Biochemist: The target is the UPF0735 ACT domain-containing protein HMPREF9161_00380, from Bacillota: MGIDMNGVYLVREEILPKSIRKTILAKEMIHRGEVLTVNEAVAKANLSRSAYYKYKDYVFPFFEATRDKIITLSLSIRRQSGVLRDVLGVIAAAEGNVMTVNQGLPMQGTARVDIAVETIYLKGDLQALMDGINRVAGVERLEVIAQS

The starting minibinder is: MEIFQLDATFEVILDENGRLQLRQVAIVTDEEGNETTLFDIIVPISESQRVRAPLIEVTGQLFARNREEAVRQARAFLEEFLPVLIEFVVSEIQ

The two are predicted to dock like this:
């Protein structure tokens, strides 16, 4: 199978073209608040404005780029086989990325599970994801805690 | 009955040659802080796979009469969804 043009790959920084590395730098400056505008960012990164817009949506700093796109799903699930697996399956099918799973002590036949999901590549909207999770047998309560 | 803590991590690391590896660790800890390692293994990430998330952490609390029971519960818990969970770290290229 050939390379998927919609896929995301890990690439070591040292082999990236300079313009791509500078694009990542400019994006980080804006994200951290070191500059307020693209013009300031590209000037500091010694990068053309056209190069910035060419690459900005295709290259990301590892780990730090997605922090503002993380939500926490808080579920109450029944203690039965396959519920959590099925919830994770729904998130995977929606192209959400799971960062953490925390299951609390079961109480009265249910357990609270908190799942942190990165949503930068999510297919559809958050409501569609929540509807899908609510349809999983054994999910009794679902709420979203928006955290970064 | 005692409360035991399960901590598992699934982490992308680099070997000495710069090749991607997936480290999988699971540990159960009792109330006194004694640790039992369920697994600590490293599996290569193939060129046919892509990284989706570089680190996933799974935690859980377990009620068990003793350490052996807690370990059995932890294994059962992880085995139920482990293949799906690993897909969040690495997946096959389409």
């Amino acid at each position: 199978m050939g390379i998927d043009m919609n896929g995301v790959y890990l690439v070591r920084e040292e082999i990236l073209p300079k313009s791509i590395r500078k694009t990542i730098l400019a994006k980080e400056m804006i994200h951290r608040g070191e500059v307020l505008t693209v013009n300031e960012a590209v000037a500091k990164a010694n990068l053309s404005r056209s190069a910035y817009y060419k690459y900005k949506d295709y290259v990301f700093p590892f780990f730090e780029a997605t922090r503002d796109k993380i939500i926490t799903l808080s579920l109450s699930i029944r203690r039965q086989s396959g519920v959590l697996r099925d919830v994770l399956g729904v998130i995977a099918a929606a192209e959400g990325n799971v960062m953490t799973v925390n299951q609390g002590l079961p109480m009265q036949g249910t357990a609270r599970v908190d799942i942190a999901v990165e949503t930068i590549y999510l297919k559809g909207d958050l409501q569609a994801l929540m509807d899908g999770i609510n349809r999983v047998a054994g999910v009794e309560r679902l709420e979203v805690i928006a955290q970064s | 009955m005692e409360i035991f803590q399960l901590d598992a991590t699934f982490e992308v690391i680099l070997d000495e040659n710069g090749r991607l590896q997936l480290r999988q660790v699971a540990i159960v800890t009792d109330e006194e802080g004694n640790e039992t390692t369920l697994f600590d293994i490293i599996v290569p990430i193939s060129e046919s796979q892509r990284v989706r998330a570089p680190l996933i952490e799974v935690t859980g609390q377990l009620f068990a009469r003793n350490r052996e029971e807690a370990v059995r519960q932890a294994r059962a818990f992880l085995e139920e969804f482990l293949p799906v969970l690993i897909e969040f770290v690495v997946s096959e290229i389409q």

Structural biologist: All structures and binding effects here are computed predictions, not experimental measurements.

Biochemist: Does F to V at binder position 88 improve affinity?

Structural biologist: No, predicted affinity drops. From the binder's helix, F88 reaches target L88, I91, A92, N97 and V98. Valine keeps only V98, probably being too short to span this largely nonpolar patch. Binder R52 also loses its hydrogen bond to target N97. The starting design remains the template, our best so far.

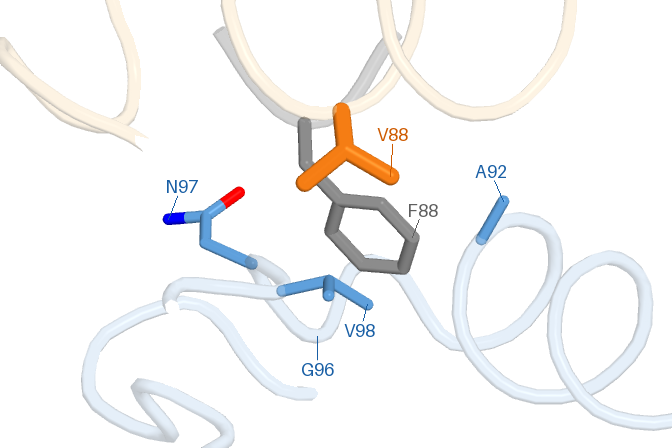
F to V at position 88, old side chain gray and new orange, with target A92, G96, N97 and V98 in blue. Throughout, dashed lines are the polar contacts of just the one model drawn; the text goes by what most predictions agree on, which may be fewer bonds.

Biochemist: Compared with the template, does Q to L at position 61, with Q to I at position 94, bind better?

Structural biologist: No, modelled binding is on a par, so the template stays. The pose shifts, but either residue at 61 touches target L105 and pairs with target Q103 through the backbone, which may explain the tolerance. Position 94 makes no steady contact either way.

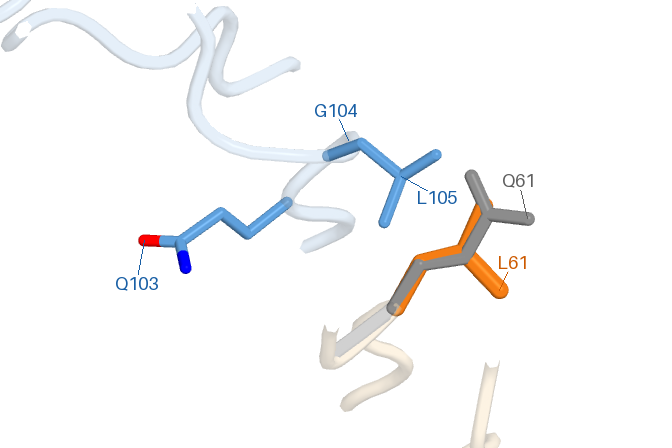
Q to L at position 61, beside target Q103, G104 and L105.

Biochemist: Tell me if I to E at position 3 compromises binding.

Structural biologist: Yes, predicted binding is compromised. Binder I3 rests against target L105, whereas glutamate hardly reaches it. A charged group is probably a poor partner for leucine, and new hydrogen bonds elsewhere don't appear to compensate.

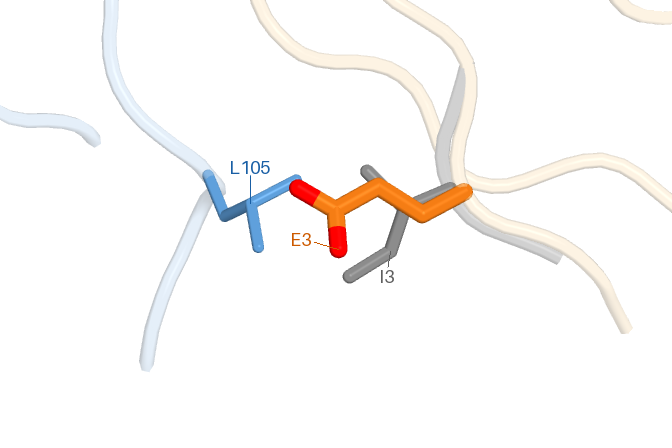
I to E at position 3, near target L105.

Biochemist: True or false: R to H at position 52 would favor binding.

Structural biologist: False; it is expected to disfavor binding. From a binder loop, R52 hydrogen-bonds to target N97 and the backbone of G96. Histidine only grazes N97, and the pose moves, suggesting that arginine's reach and hydrogen-bond donors matter.

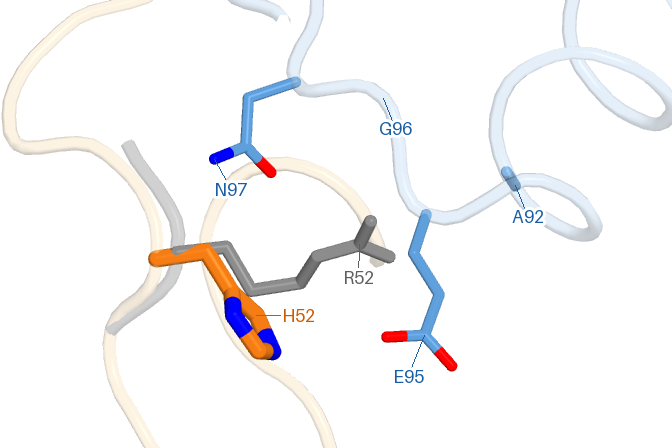
R to H at position 52, with target A92, E95, G96 and N97.

Biochemist: Does F to L at position 88 raise affinity?

Structural biologist: Yes, computed affinity improves, and this variant becomes the template. Leucine keeps target L88, A92 and V98 while giving up I91 and N97. The binder resettles, its R52 trading a hydrogen bond with target N97 for one with the A92 backbone. Leucine seemingly offers the reach valine lacks without the ring's bulk.

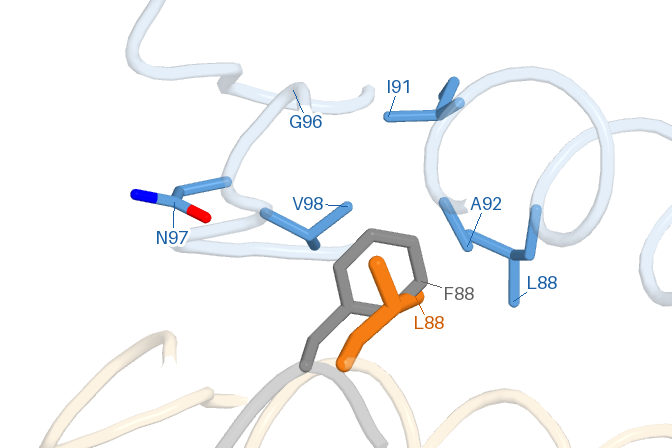
F to L at position 88, facing target L88, I91, A92 and V98.

Biochemist: Against that template, has binding improved with I to L at position 56?

Structural biologist: No, predicted binding has declined. Leucine adds target M99 to the existing V98 contact, but binder R52 loses its bond to target G96, and binder E80 and F81 lose packing against target G82 and L88, respectively. Those losses may outweigh the local gain.

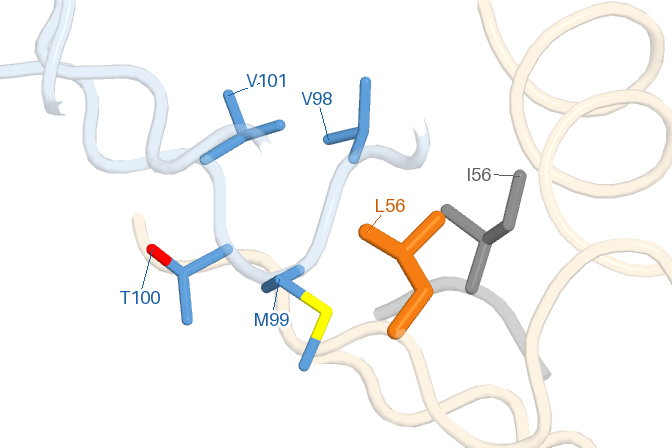
I to L at position 56, along target V98 to V101.

Biochemist: Tell me if L to M at position 55, plus F to Y at position 81, harms binding.

Structural biologist: Yes, modelled binding suffers badly. Position 55 only skims target V98 and M99 either way. Tyrosine keeps phenylalanine's contacts with target L84 and R85 but loses L88, and the pose shifts. The added hydroxyl may be hard to accommodate, though neither mutation is isolated.

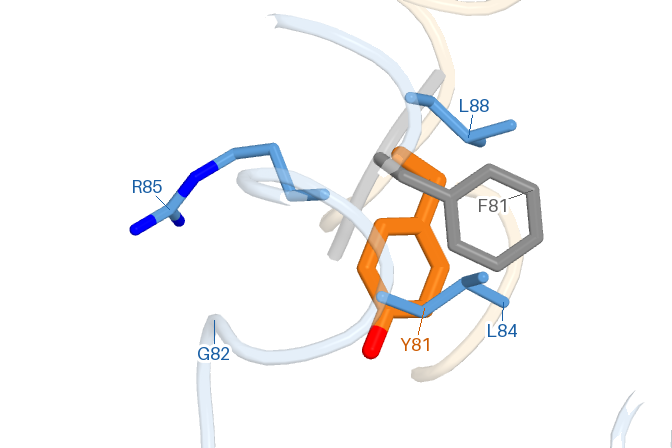
F to Y at position 81, with target G82, L84, R85 and L88.

Biochemist: True or false: R to N at position 52, with F to Y at position 81, would favor binding.

Structural biologist: False; predicted binding is far weaker, and no reliable pose emerges. In the template, binder R52 bonds to the backbones of target A92 and G96 and forms a salt bridge with E95. Asparagine lacks that length and charge, but the tyrosine may share the blame.

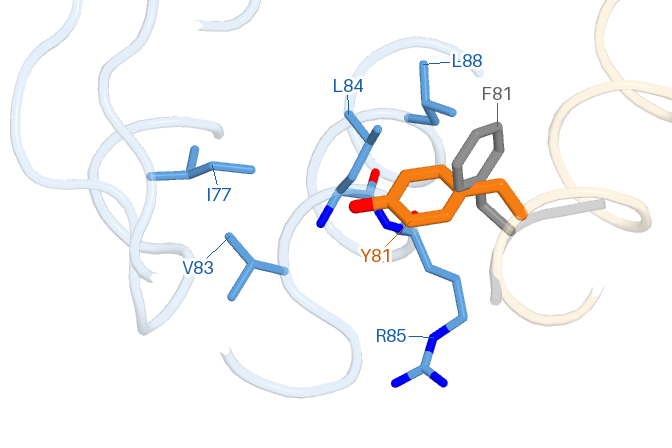
F to Y at position 81, overlaid on the template's pose near target L84, R85 and L88.

Biochemist: Does T to S at position 59, with V to M at position 84, improve affinity?

Structural biologist: No, computed affinity drops sharply, and the binder can't be placed with confidence. Template T59 pairs with the backbone of target V101 and Q103 and hydrogen-bonds to N102, while binder V84 meets target R85 and L88. Serine favors strands less, and methionine might crowd the target helix; either could be responsible.

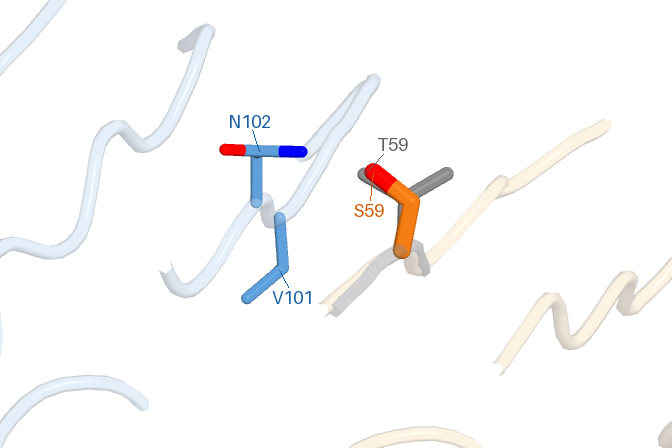
T to S at position 59, overlaid on the template's pose beside target V101 and N102.

Biochemist: Does the variant with I to L at position 56 and F to N at position 81 bind better than the template?

Structural biologist: Yes, predicted binding has improved, and both mutations carry forward. L56 again touches target V98 and M99. N81 gives up target L84 and L88 but stays against R85 and hydrogen-bonds to its backbone. In the shifted pose, binder L85 reaches target L88, and binder Q61 meets target G104. Since L56 alone does worse, asparagine apparently supplies the gain, at least alongside that leucine.

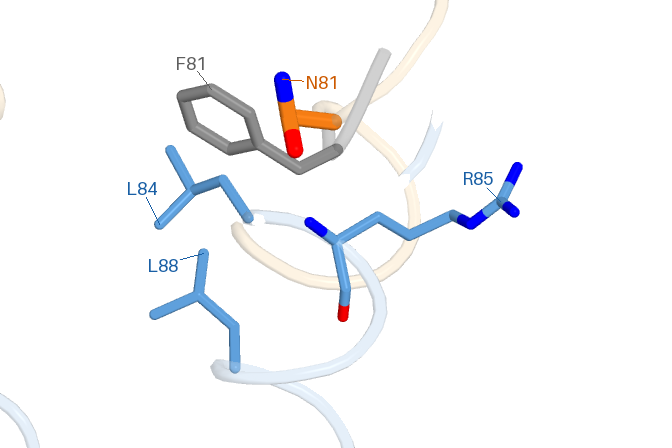
F to N at position 81, beside target L84, R85 and L88.

Biochemist: Tell me if L to V at position 20, with E to D at position 87, compromises binding.

Structural biologist: No, modelled binding is intact, though no better, so neither is kept. Position 20 has no lasting target contact, and either acid at 87 just brushes target A92, so there is probably little to disturb.

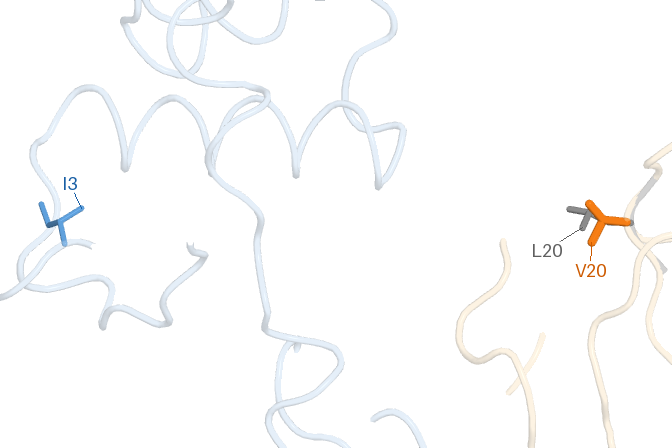
L to V at position 20, with target I3.

Biochemist: True or false: E to S at position 57, with N to Y at position 81, would help binding.

Structural biologist: False; it is predicted to hurt greatly. Serine preserves the backbone pairing with target M99 and V101. Tyrosine touches target L84 and R85 but forfeits the hydrogen bond, and as the pose moves, binder L85 leaves target L88. Tyrosine is again suspect, but again has a companion mutation.

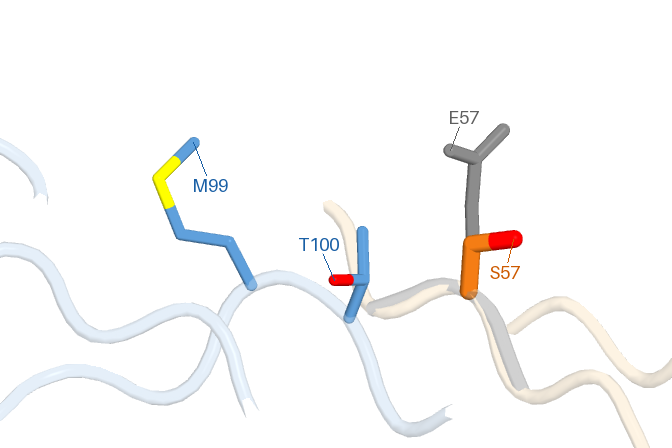
E to S at position 57, beside target M99 and T100.

Biochemist: Does L to S at position 55, with L to F at position 56, increase affinity?

Structural biologist: No, predicted affinity falls steeply, with no trustworthy pose to explain why. Phenylalanine may be too bulky where L56 meets target V98 and M99. L55 scarcely touches them, but serine there could weaken the binder's own strand.

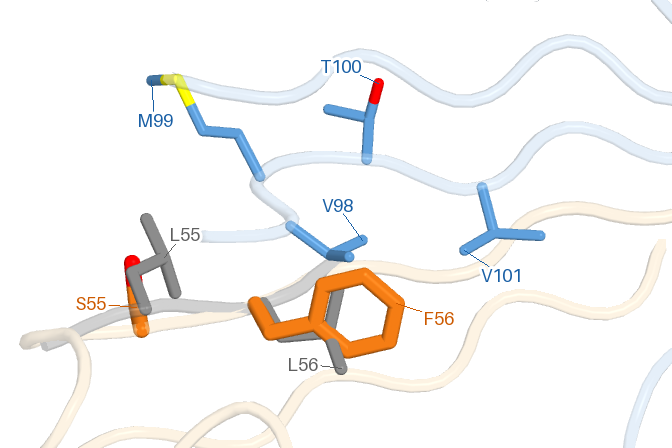
L to S at position 55 and L to F at position 56, overlaid on the template's pose along target V98 to V101.

Biochemist: Relative to the template, has binding improved with N to D at position 81 and E to Y at position 87?

Structural biologist: No, computed binding has declined. Y87 makes fuller contact with target A92, but D81 touches target L84 instead of bonding to the R85 backbone. Aspartate lacks asparagine's hydrogen-bond donor, which might matter, though the mutations' effects can't be separated.

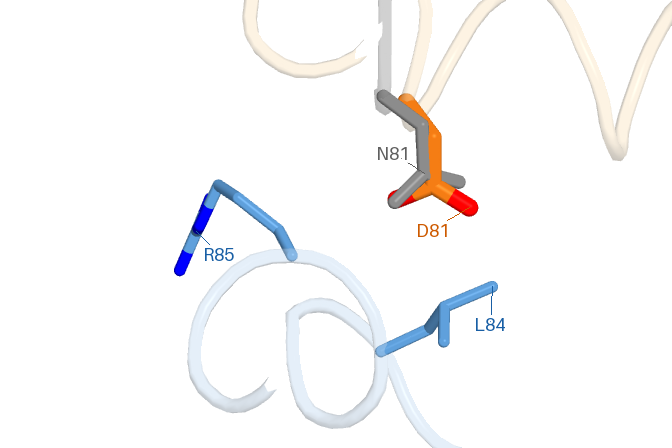
N to D at position 81, near target L84 and R85.

Biochemist: Tell me if L to R at position 56 compromises binding.

Structural biologist: Yes, severely, in the prediction. Arginine stays against target M99 and bonds to its backbone, but abandons V98, while binder E57 loses its own backbone bond to that methionine. A long, charged side chain seems to unsettle the strand pairing at this nonpolar spot.

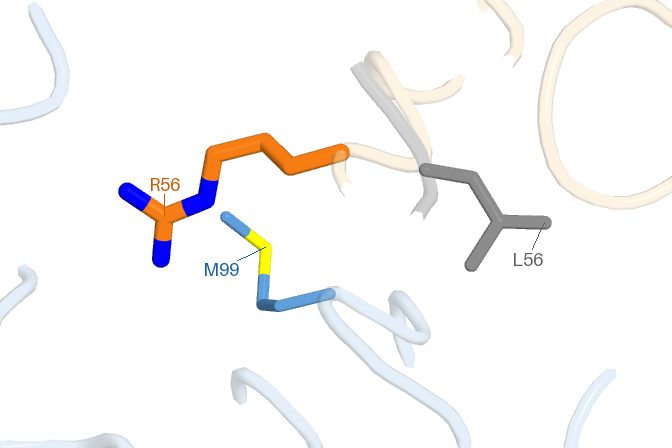
L to R at position 56, beside target M99.

Biochemist: True or false: F to Y at position 63, with F to K at position 77, would favor binding.

Structural biologist: False; modelled binding is essentially unaffected, and the template stands. Either ring at 63 lies against target L105. Lysine loses F77's contact with target L84 and only grazes Q103, suggesting that this packing is dispensable.

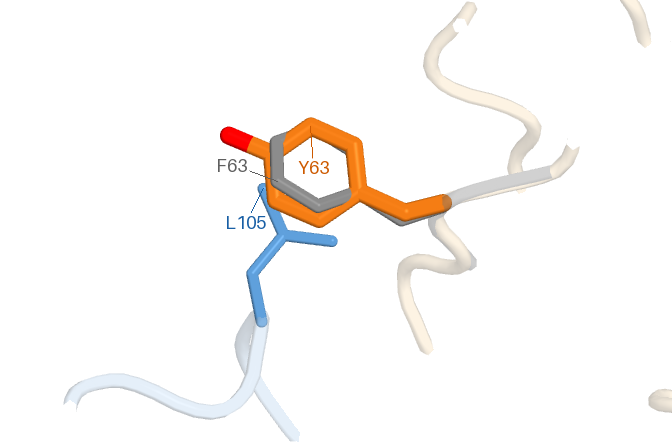
F to Y at position 63, with target L105.

Biochemist: Does F to W at position 77 improve affinity?

Structural biologist: No, predicted affinity is steady, so phenylalanine stays. Tryptophan retains target L84 and adds a hydrogen bond to Q103, which may merely replace one with water.

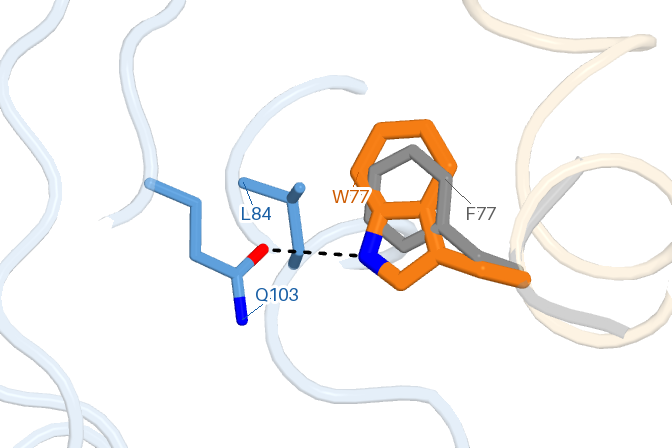
F to W at position 77, near target L84 and Q103.

Biochemist: Does G to V at position 60 bind better than the template?

Structural biologist: Yes, computed binding has improved, and valine is kept. Glycine hardly contacts target Q103, whereas valine sits against it, although binder T59 loses its hydrogen bond to target N102. Valine probably fills a gap, and its branched side chain suits a strand.

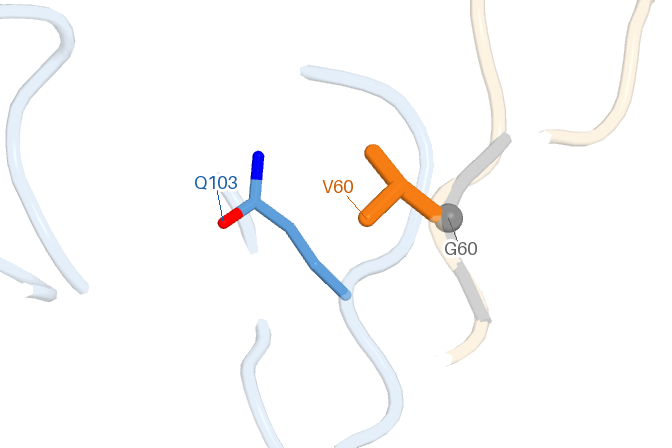
G to V at position 60, beside target Q103.

Biochemist: Which design is best overall?

Structural biologist: The one combining L56, V60, N81 and L88, predicted to bind far better than the start: MEIFQLDATFEVILDENGRLQLRQVAIVTDEEGNETTLFDIIVPISESQRVRAPLLEVTVQLFARNREEAVRQARAFLEENLPVLIELVVSEIQ

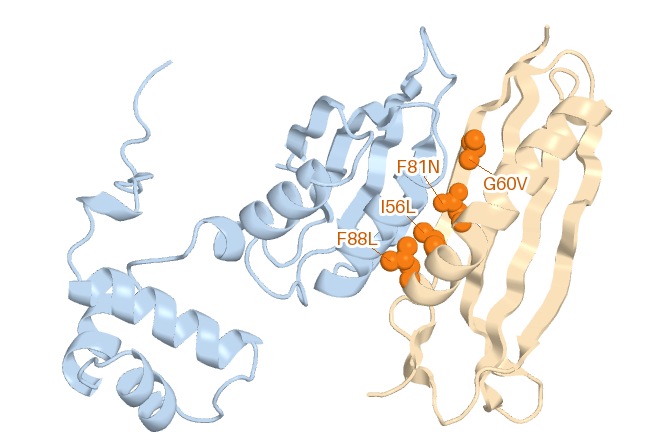
The final complex, target pale blue and binder pale orange, with side chains that differ from the start as orange spheres.

Biochemist: What does this target want from a binder?

Structural biologist: The predictions favor a binder strand whose positions 57, 59 and 61 pair with the backbone of target M99, V101 and Q103. Medium-sized nonpolar side chains support it: isoleucine at 56, or leucine when N81 is present, against target V98; valine at 60 against target Q103; and isoleucine at 3, joined by a ring at 63, against target L105.

On the binder's helix, they favor leucine at 88 for target L88, A92 and V98, and asparagine at 81 for the backbone of target R85. Loop position 52 does best with arginine, reaching target A92 and E95. Positions 20, 77 and 94 appear tolerant.

They disfavor glutamate at 3, arginine at 56, valine at 88 and shorter side chains at 52. Tyrosine or aspartate at 81 and phenylalanine at 56 also look risky, though that evidence comes only from paired mutations.